# Replacements in a nanobody modelled against an ArsR/SmtB family transcription factor

The target was a metalloregulator ArsR/SmtB family transcription factor from Neisseria sp.

Target sequence: MYTSLSFPARQVLQHVEETADLLKLISHPHRLTILCLLSEREYNVTELVKTIGINQTAVSNHLSKLRNAGVVEYTRYHRVLQYRIVSPKIQALIDALSLLYPPQDTAFKQHY

Starting nanobody, numbered sequentially rather than by an antibody scheme: QVQLQESGGGLVQAGGSLRLSCAASGSISIFKIMGWYRQAPGKQRELVAHSTKRGVTLYADSVKGRFTISRDNAKNTVYLQMNSLKPEDTAVYYCNAVRTLGPLESANYWGQGTQVTVSS

Structure prediction before any mutation:
């Protein structure tokens, strides 16, 4: 059965448990939102709280789960921790997800 | 102000190749997504290919293996290499670009279109 699959599908099957674990990690709406934001630039906890609108303890817990899984890391600037994505697999996954939602207005005027 | 300009369209025999280009002007920032749509007479505009700034791509099933999208982020330009062209590929091809305006806000831009005609 699997020997007839395309090359990309065979690659996923060879790593199915790892891939499933990654998908479980990002399935939480707040963690997915954090990753989408981090894919654009680095953020600290205060900025994430302001942008997402959930409390600091919740943001810190989500960041801790992502860091423990090797998805994000931080750099310390004085008393502030600036988070970034460090997993190339997660960056590629977030990019792929962004392509699932093409613009719905096909007559969009030029933006001024 | 952002403007997208397509080039490279034209008339070609079936089995031939064309390379479309779309250059963006009026923006310093790199677009989050650039890509190509097409519209044949009497049909709705459909996705052909997209590419993120990191090179992750998505293709319509009808063009996979024949078309290749690529980007030059330094020039804010996207390309579509079209090989093994079929009469069914005849359409106006439109450049699309998406720019991030804020954390949860994006802007879409469209080109004027370039005609591709594939003769049998």
């Amino acid at each position: 059965m699997y020997t007839s699959l395309s090359f990309p599908a065979r690659q996923v099957l060879q790593h199915v448990e790892e891939t499933a674990d990654l998908l479980k990690l990002i399935s939480h709406p707040h963690r997915l939102t954090i990753l989408c934001l981090l894919s654009e630039r680095e953020y600290n906890v205060t900025e994430l709280v302001k942008t997402i609108g959930i409390n600091q303890t919740a943001v810190s817990n989500h960041l801790s789960k992502l860091r423990n899984a090797g998805v994000v890391e931080y750099t310390r600037y004085h008393r502030v921790l600036q988070y970034r994505i460090v997993s190339p697999k997660i960056q590629a996954l977030i990019d792929a997800l962004s392509l699932l939602y093409p613009p719905q207005d096909t007559a969009f005027k030029q933006h001024y | 102000q952002v403007q997208l300009q397509e080039s490279g369209g034209g008339l070609v025999q079936a089995g031939g190749s064309l390379r479309l280009s779309c250059a963006a002007s009026g923006s310093i920032s790199i677009f989050k997504i650039m890509g190509w749509y097409r519209q044949a007479p009497g049909k709705q505009r459909e996705l052909v290919a997209h590419s993120t700034k990191r090179g992750v791509t998505l293709y319509a099933d009808s063009v996979k293996g024949r078309f290749t999208i690529s980007r030059d982020n330094a020039k804010n330009t996207v390309y579509l290499q079209m090989n093994s062209l079929k009469p069914e590929d005849t359409a106006v091809y439109y450049c699309n670009a998406v720019r991030t305006l804020g954390p949860l806000e994006s802007a879409n831009y469209w080109g004027q279109g370039t005609q591709v005609t594939v003769s049998s």

All structures and outcomes described here are computed predictions that have not been verified by experiment.

Design 1. The replacements T52I in CDR2 and T100N in CDR3 were together predicted to be harmful. In the starting nanobody, T52 hydrogen-bonded to target D95 and lay against target L99, while T100 hydrogen-bonded to target E40. The variant could not be placed reliably on the target. Isoleucine has no hydroxyl to offer D95, a plausible cost, but the two effects were not separated. The start remained the running best.

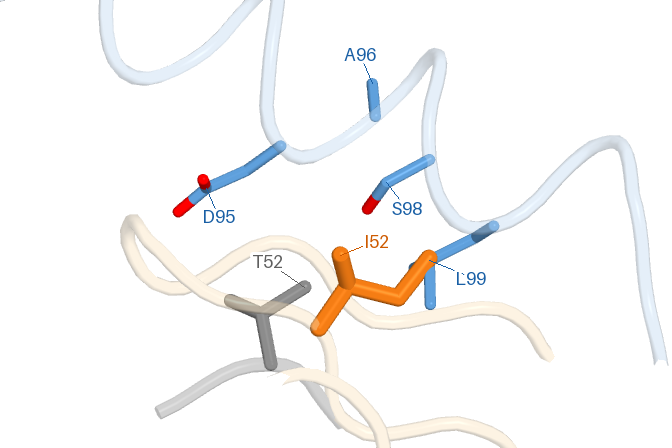
T52I overlaid on the earlier pose, with the old side chain gray, the new one orange, and target D95, A96, S98 and L99 blue. The close-ups each come from a single predicted structure, whose polar contacts are dashed; the text goes by what most predictions agree on, which may be fewer bonds.

Design 2. With T100V and N108S in CDR3, the nanobody was predicted to bind better, and it became the running best. V100 traded the hydrogen bond to target E40 for simple packing, while S108 touched target P103 as asparagine had. The binder shifted, bringing its K32 against target E40 and its L104 against target T51. These added contacts may explain the gain, which could not be assigned to either replacement alone.

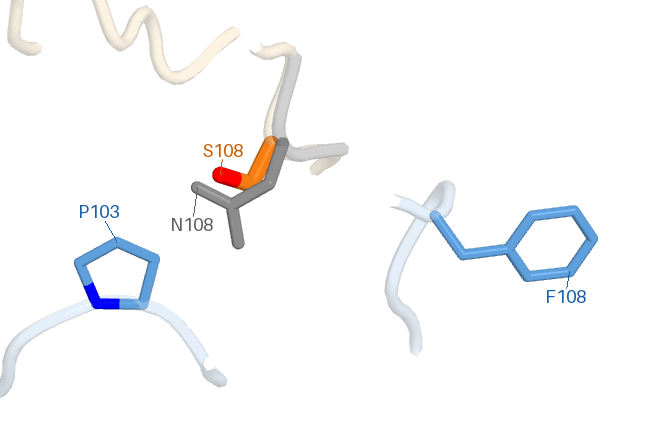
N108S with target P103 and F108.

Design 3. K53S in CDR2 was predicted to be very harmful. The lysine had only grazed target S39 and E40, yet the serine variant had no dependable binding position. Such light contacts did not explain so large a loss, although a positive charge near the acidic E40 may have mattered.

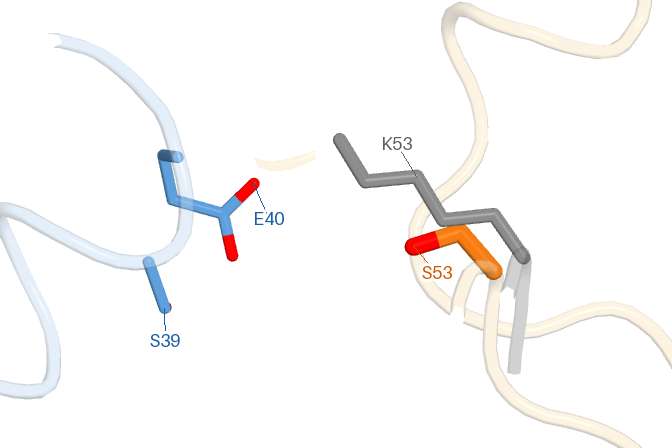
K53S overlaid on the earlier pose, with target S39 and E40.

Design 4. Combining I33G in CDR1 with P103I in CDR3 gave a design predicted to bind much worse. Binder I33 had rested on target L99, and binder P103 had brushed target L37, Y43 and T51. No convincing complex emerged. Either removing a hydrophobic side chain or losing proline's restraint on the loop could have been responsible.

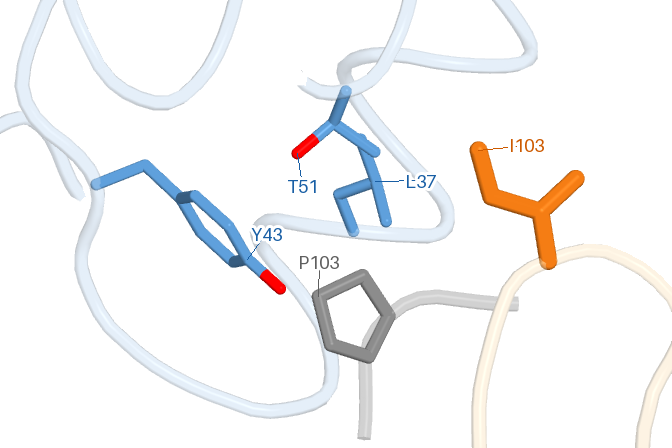
Binder P103I overlaid on the earlier pose, with target L37, Y43 and T51.

Design 5. On its own, I33T was predicted to be strongly harmful. Isoleucine had made a nonpolar contact with target L99, and with threonine the binder's placement became uncertain. Threonine is similarly branched but smaller and polar, which suggested that this site needed hydrophobic bulk.

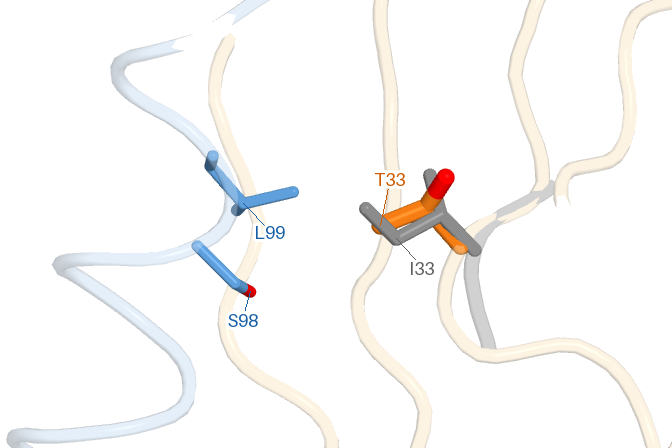
I33T overlaid on the earlier pose, with target S98 and L99.

Design 6. The design carrying T52S and the reversion S108N was predicted to bind worse. S52 kept the hydrogen bond to target D95 but lost the contact with target L99, probably for want of threonine's methyl group. N108 still touched target P103 and also reached target A107. The loss could have come from poorer packing at position 52, from partly undoing design 2, or from both.

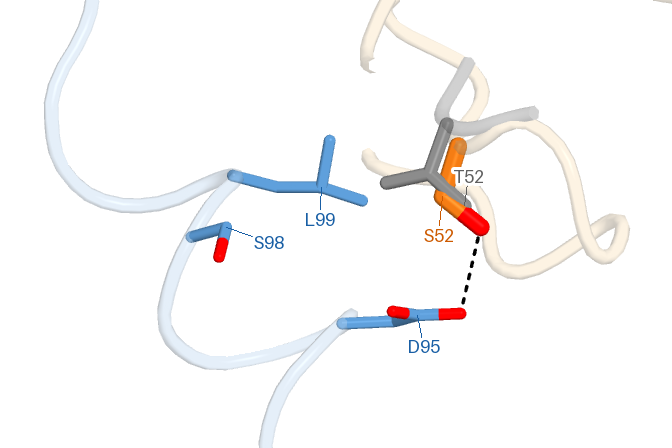
T52S with target D95, S98 and L99.

Design 7. L104W in CDR3 was predicted to be helpful and was carried into the running best. Leucine had simply leaned on target T51, whereas tryptophan kept that contact and added a hydrogen bond to the T51 backbone. The indole ring combines a broad nonpolar face with an NH donor, which likely suited this helical part of the target.

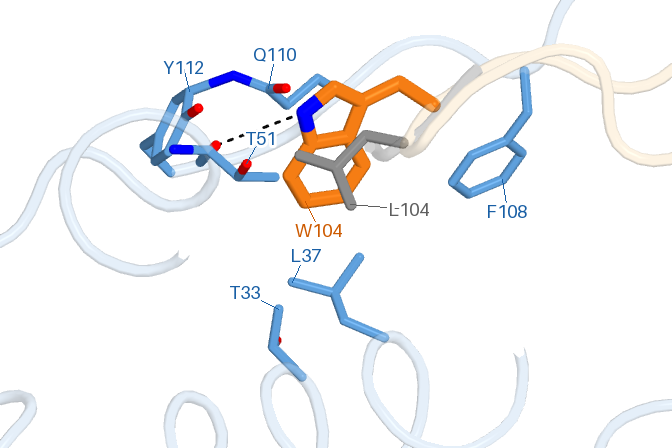
L104W with target T33, L37, T51, F108, Q110 and Y112.

Design 8. After R54Y in CDR2, the nanobody was predicted to bind far worse. Arginine had formed a salt bridge with target D95, hydrogen-bonded to the backbone of target S39 and lain along target Q91. The tyrosine variant found no well-defined position, presumably because a neutral, rigid ring could not reproduce arginine's charge and flexible reach.

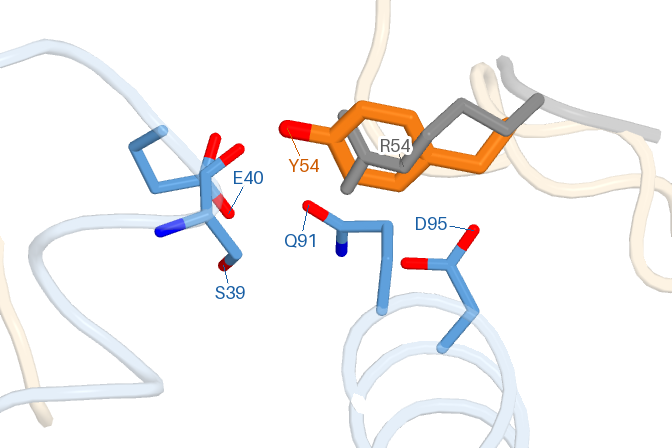
R54Y overlaid on the earlier pose, with target S39, E40, Q91 and D95.

Design 9. H50R in CDR2 was predicted to be very helpful, giving a new running best. Histidine had only rested against target L99. Arginine preserved that contact and hydrogen-bonded to the backbone of target L99 and Y101. Carbonyl groups are often exposed where a helix gives way to a loop, so a long donor side chain probably fitted well here. The binder also moved, so that its N96 met target P103 and its K53 lost a salt bridge with target E40.

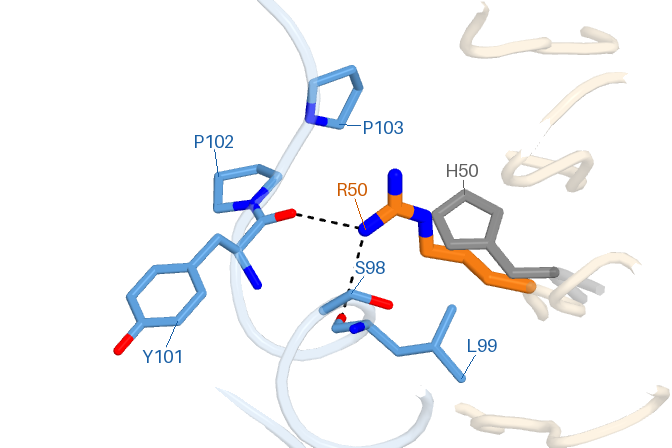
H50R with target S98, L99, Y101, P102 and P103.

Design 10. R54N, paired with N96M in CDR3, was predicted to be highly harmful. N54 hydrogen-bonded to target D95 but gave up the salt bridge and the contacts with target S39 and Q91. M96 stayed against target P103, while a shift of the binder took its I33 away from target S98. The shorter, neutral residue at 54 seemed the likelier cause, though neither replacement was tested alone.

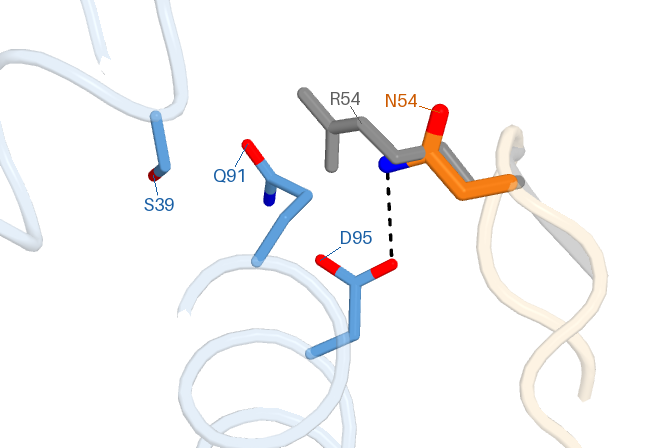
R54N with target S39, Q91 and D95.

Design 11. The CDR2 replacement V56P yielded a design predicted to bind much worse. Valine had sat against A92, D95 and A96 on a target helix, and the proline variant could not be positioned with any certainty. Proline is also small and nonpolar, so its constraint on the backbone may have been the problem.

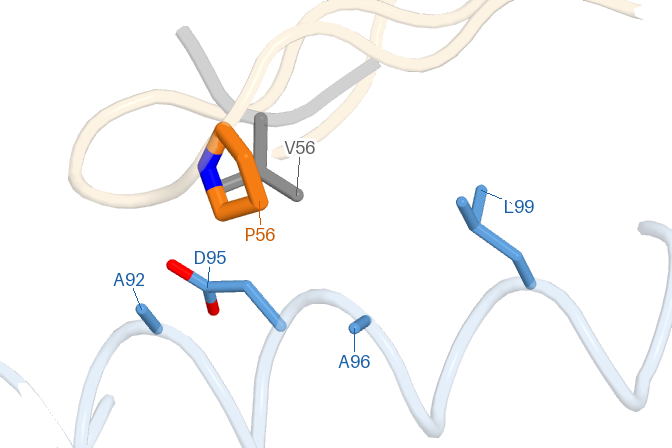
V56P with target A92, D95, A96 and L99.

Design 12. Together, R50H and R54H were predicted to be very harmful. H50 still touched target L99 but made neither backbone hydrogen bond. H54 contacted target Q91 and hydrogen-bonded to target D95, without the salt bridge or the bond to target S39. In the shifted complex, binder K53 regained its salt bridge with target E40, but binder I33 and N96 left target S98 and P103, respectively. Undoing design 9 probably accounted for at least part of the loss.

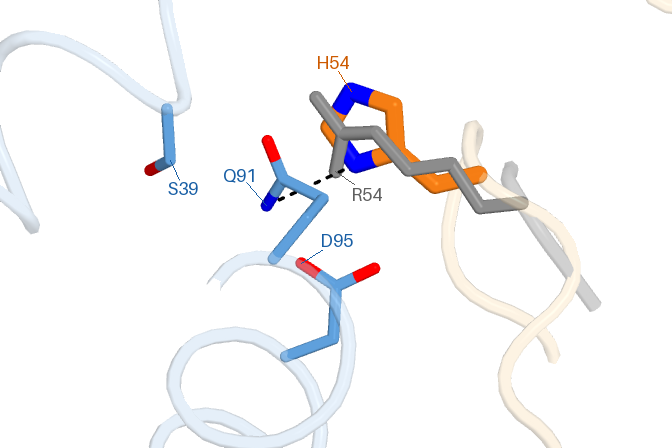
R54H with target S39, Q91 and D95.

Design 13. With K32A and I33W in CDR1, the nanobody was predicted to bind far worse. In the running best, K32 formed a salt bridge with target E40 and I33 fitted against target S98 and L99. The variant gave no trustworthy complex. Loss of the charge, crowding by the indole, or both may have contributed.

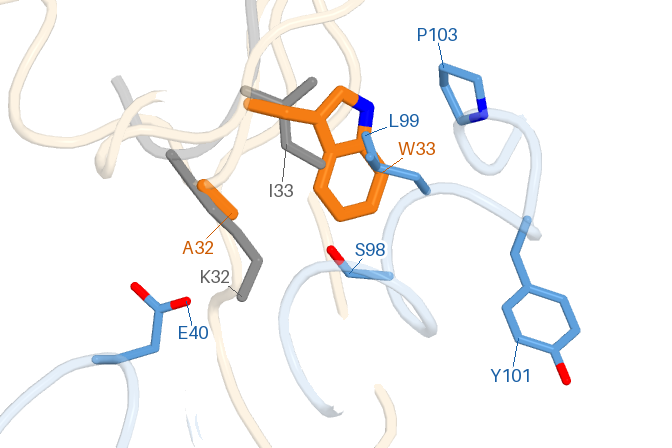
K32A and I33W with target E40, S98, L99, Y101 and P103.

Design 14. Y59F in CDR2 and S106T in CDR3 were predicted to be harmless but offered no clear gain, so the running best was unchanged. Neither aromatic residue at 59 made lasting contact with the target. Binder S106 had skimmed target Q104, and threonine instead skimmed target T106 and A107. As the binder shifted, its W104 reached target Q110 and its R54 lost packing against target D95. The replacements were probably tolerated because both were conservative and peripheral.

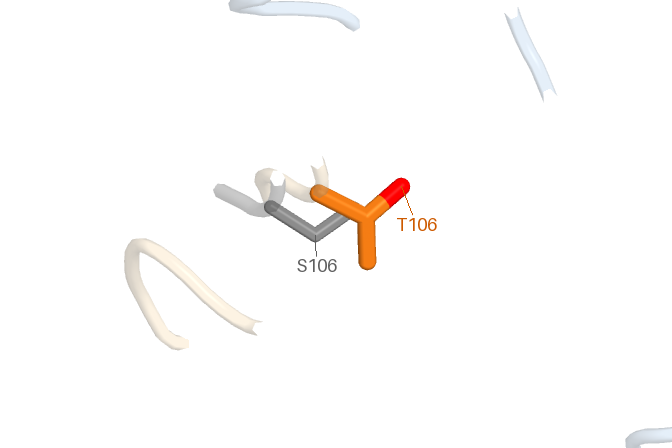
Binder S106T, with no target residue near enough to be drawn.

Design 15. R54K was predicted to be strongly harmful. Lysine retained only the contact with target Q91, losing both the salt bridge to target D95 and the hydrogen bond to the target S39 backbone. Positive charge alone therefore seemed insufficient. Arginine's guanidinium group donates hydrogen bonds in several directions, which likely let it engage both sites at once.

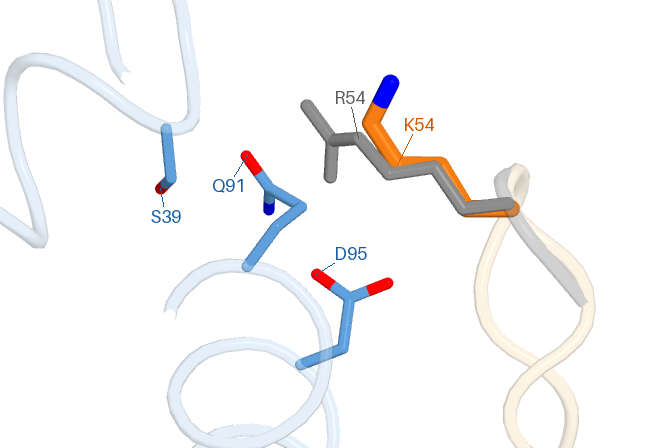
R54K with target S39, Q91 and D95.

Design 16. The design with I33V and N96V was predicted to bind worse. The binder moved, and V33 kept target L99 but no longer reached target S98, while V96 touched target P103 as asparagine had. Shortening residue 33 by one carbon may have loosened the fit, although an effect of N96V could not be excluded.

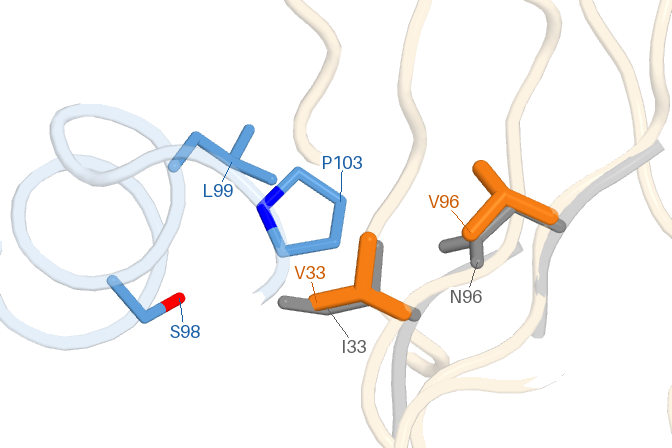
I33V and N96V with target S98, L99 and P103.

Design 17. R50Y produced a nanobody predicted to bind much worse. Arginine had bonded to the backbone of target L99 and Y101, whereas tyrosine left the arrangement of the complex unresolved. A single hydroxyl on a stiff ring probably could not serve both backbone sites.

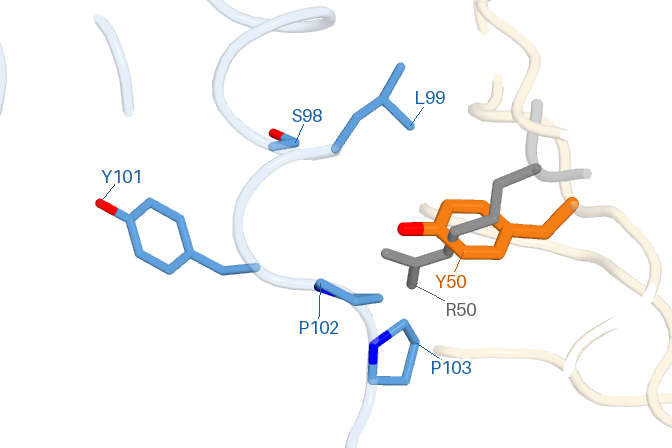
R50Y with target S98, L99, Y101, P102 and P103.

Design 18. The pair I33Y and V56T was predicted to be highly harmful. I33 had contacted target S98 and L99, and V56 had contacted target A92, D95 and A96. No reliable binding mode remained. Both replacements put hydroxyl groups at nonpolar contacts, and tyrosine also added bulk, so either could have disturbed the fit.

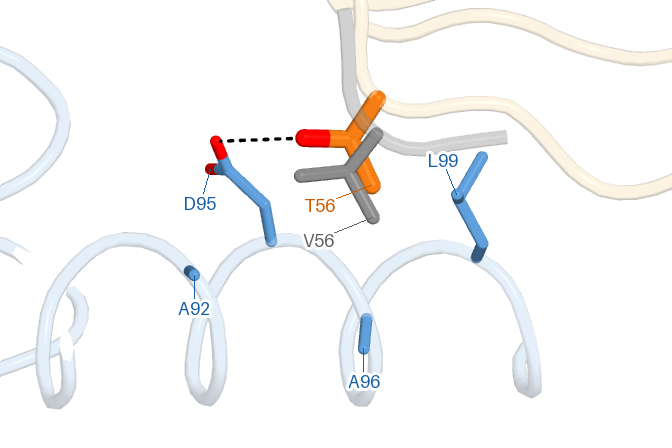
V56T with target A92, D95, A96 and L99.

Design 19. With V56H and N96W, the design was predicted to bind far worse. V56 had lain against target A92, D95 and A96, and binder N96 against target P103, but the variant's position could not be established. Both new side chains were larger and may have crowded the interface.

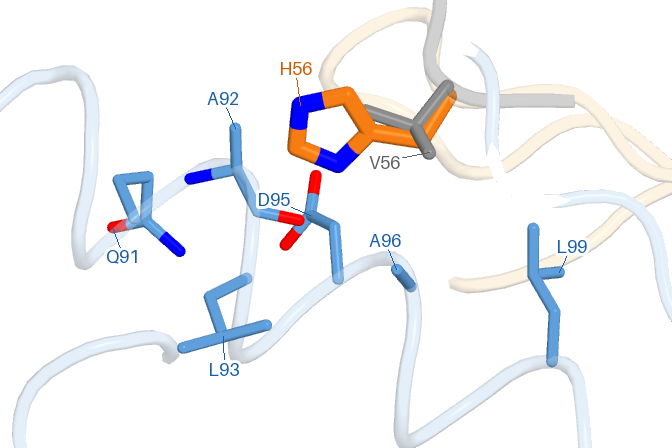
V56H overlaid on the earlier pose, with target Q91, A92, L93, D95, A96 and L99.

The best design overall was design 9, which carried H50R, T100V, L104W and N108S. It was predicted to bind far better than the start, and its interface was modelled with confidence.

Final sequence: QVQLQESGGGLVQAGGSLRLSCAASGSISIFKIMGWYRQAPGKQRELVARSTKRGVTLYADSVKGRFTISRDNAKNTVYLQMNSLKPEDTAVYYCNAVRVLGPWESASYWGQGTQVTVSS

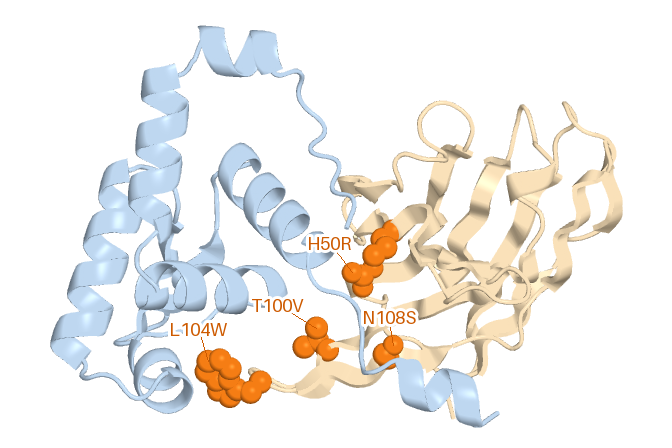
The whole final complex, with the target pale blue, the binder pale orange and the side chains that differ from the start as orange spheres.

The predictions favored a binder that covered the target from Q91 to P103, chiefly with CDR2. Arginine was preferred at binder position 50, where it bonded to the backbone of target L99 and Y101, and at 54, where it linked target D95 to the target S39 backbone. Around these, the best design had compact side chains: I33 against target S98 and L99, V56 against target A92, D95 and A96, L58 against target L99, and T52 offering a hydroxyl to target D95 and packing to target L99.

Beyond this core, the predictions favored tryptophan at binder position 104, against target T33 and T51, and lysine at 53. Binder K32 paired with target E40, and binder Y37, N96 and W110 gathered around target P103. V100 and S108 were supported only as a pair.

The predictions argued against replacing either arginine, even with lysine at 54, and against threonine at 33, serine at 53 or proline at 56. Smaller or aromatic residues at 33 and polar ones at 56 were also disfavored, though only tested alongside other replacements. Conservative changes at the peripheral positions 59 and 106 made little predicted difference.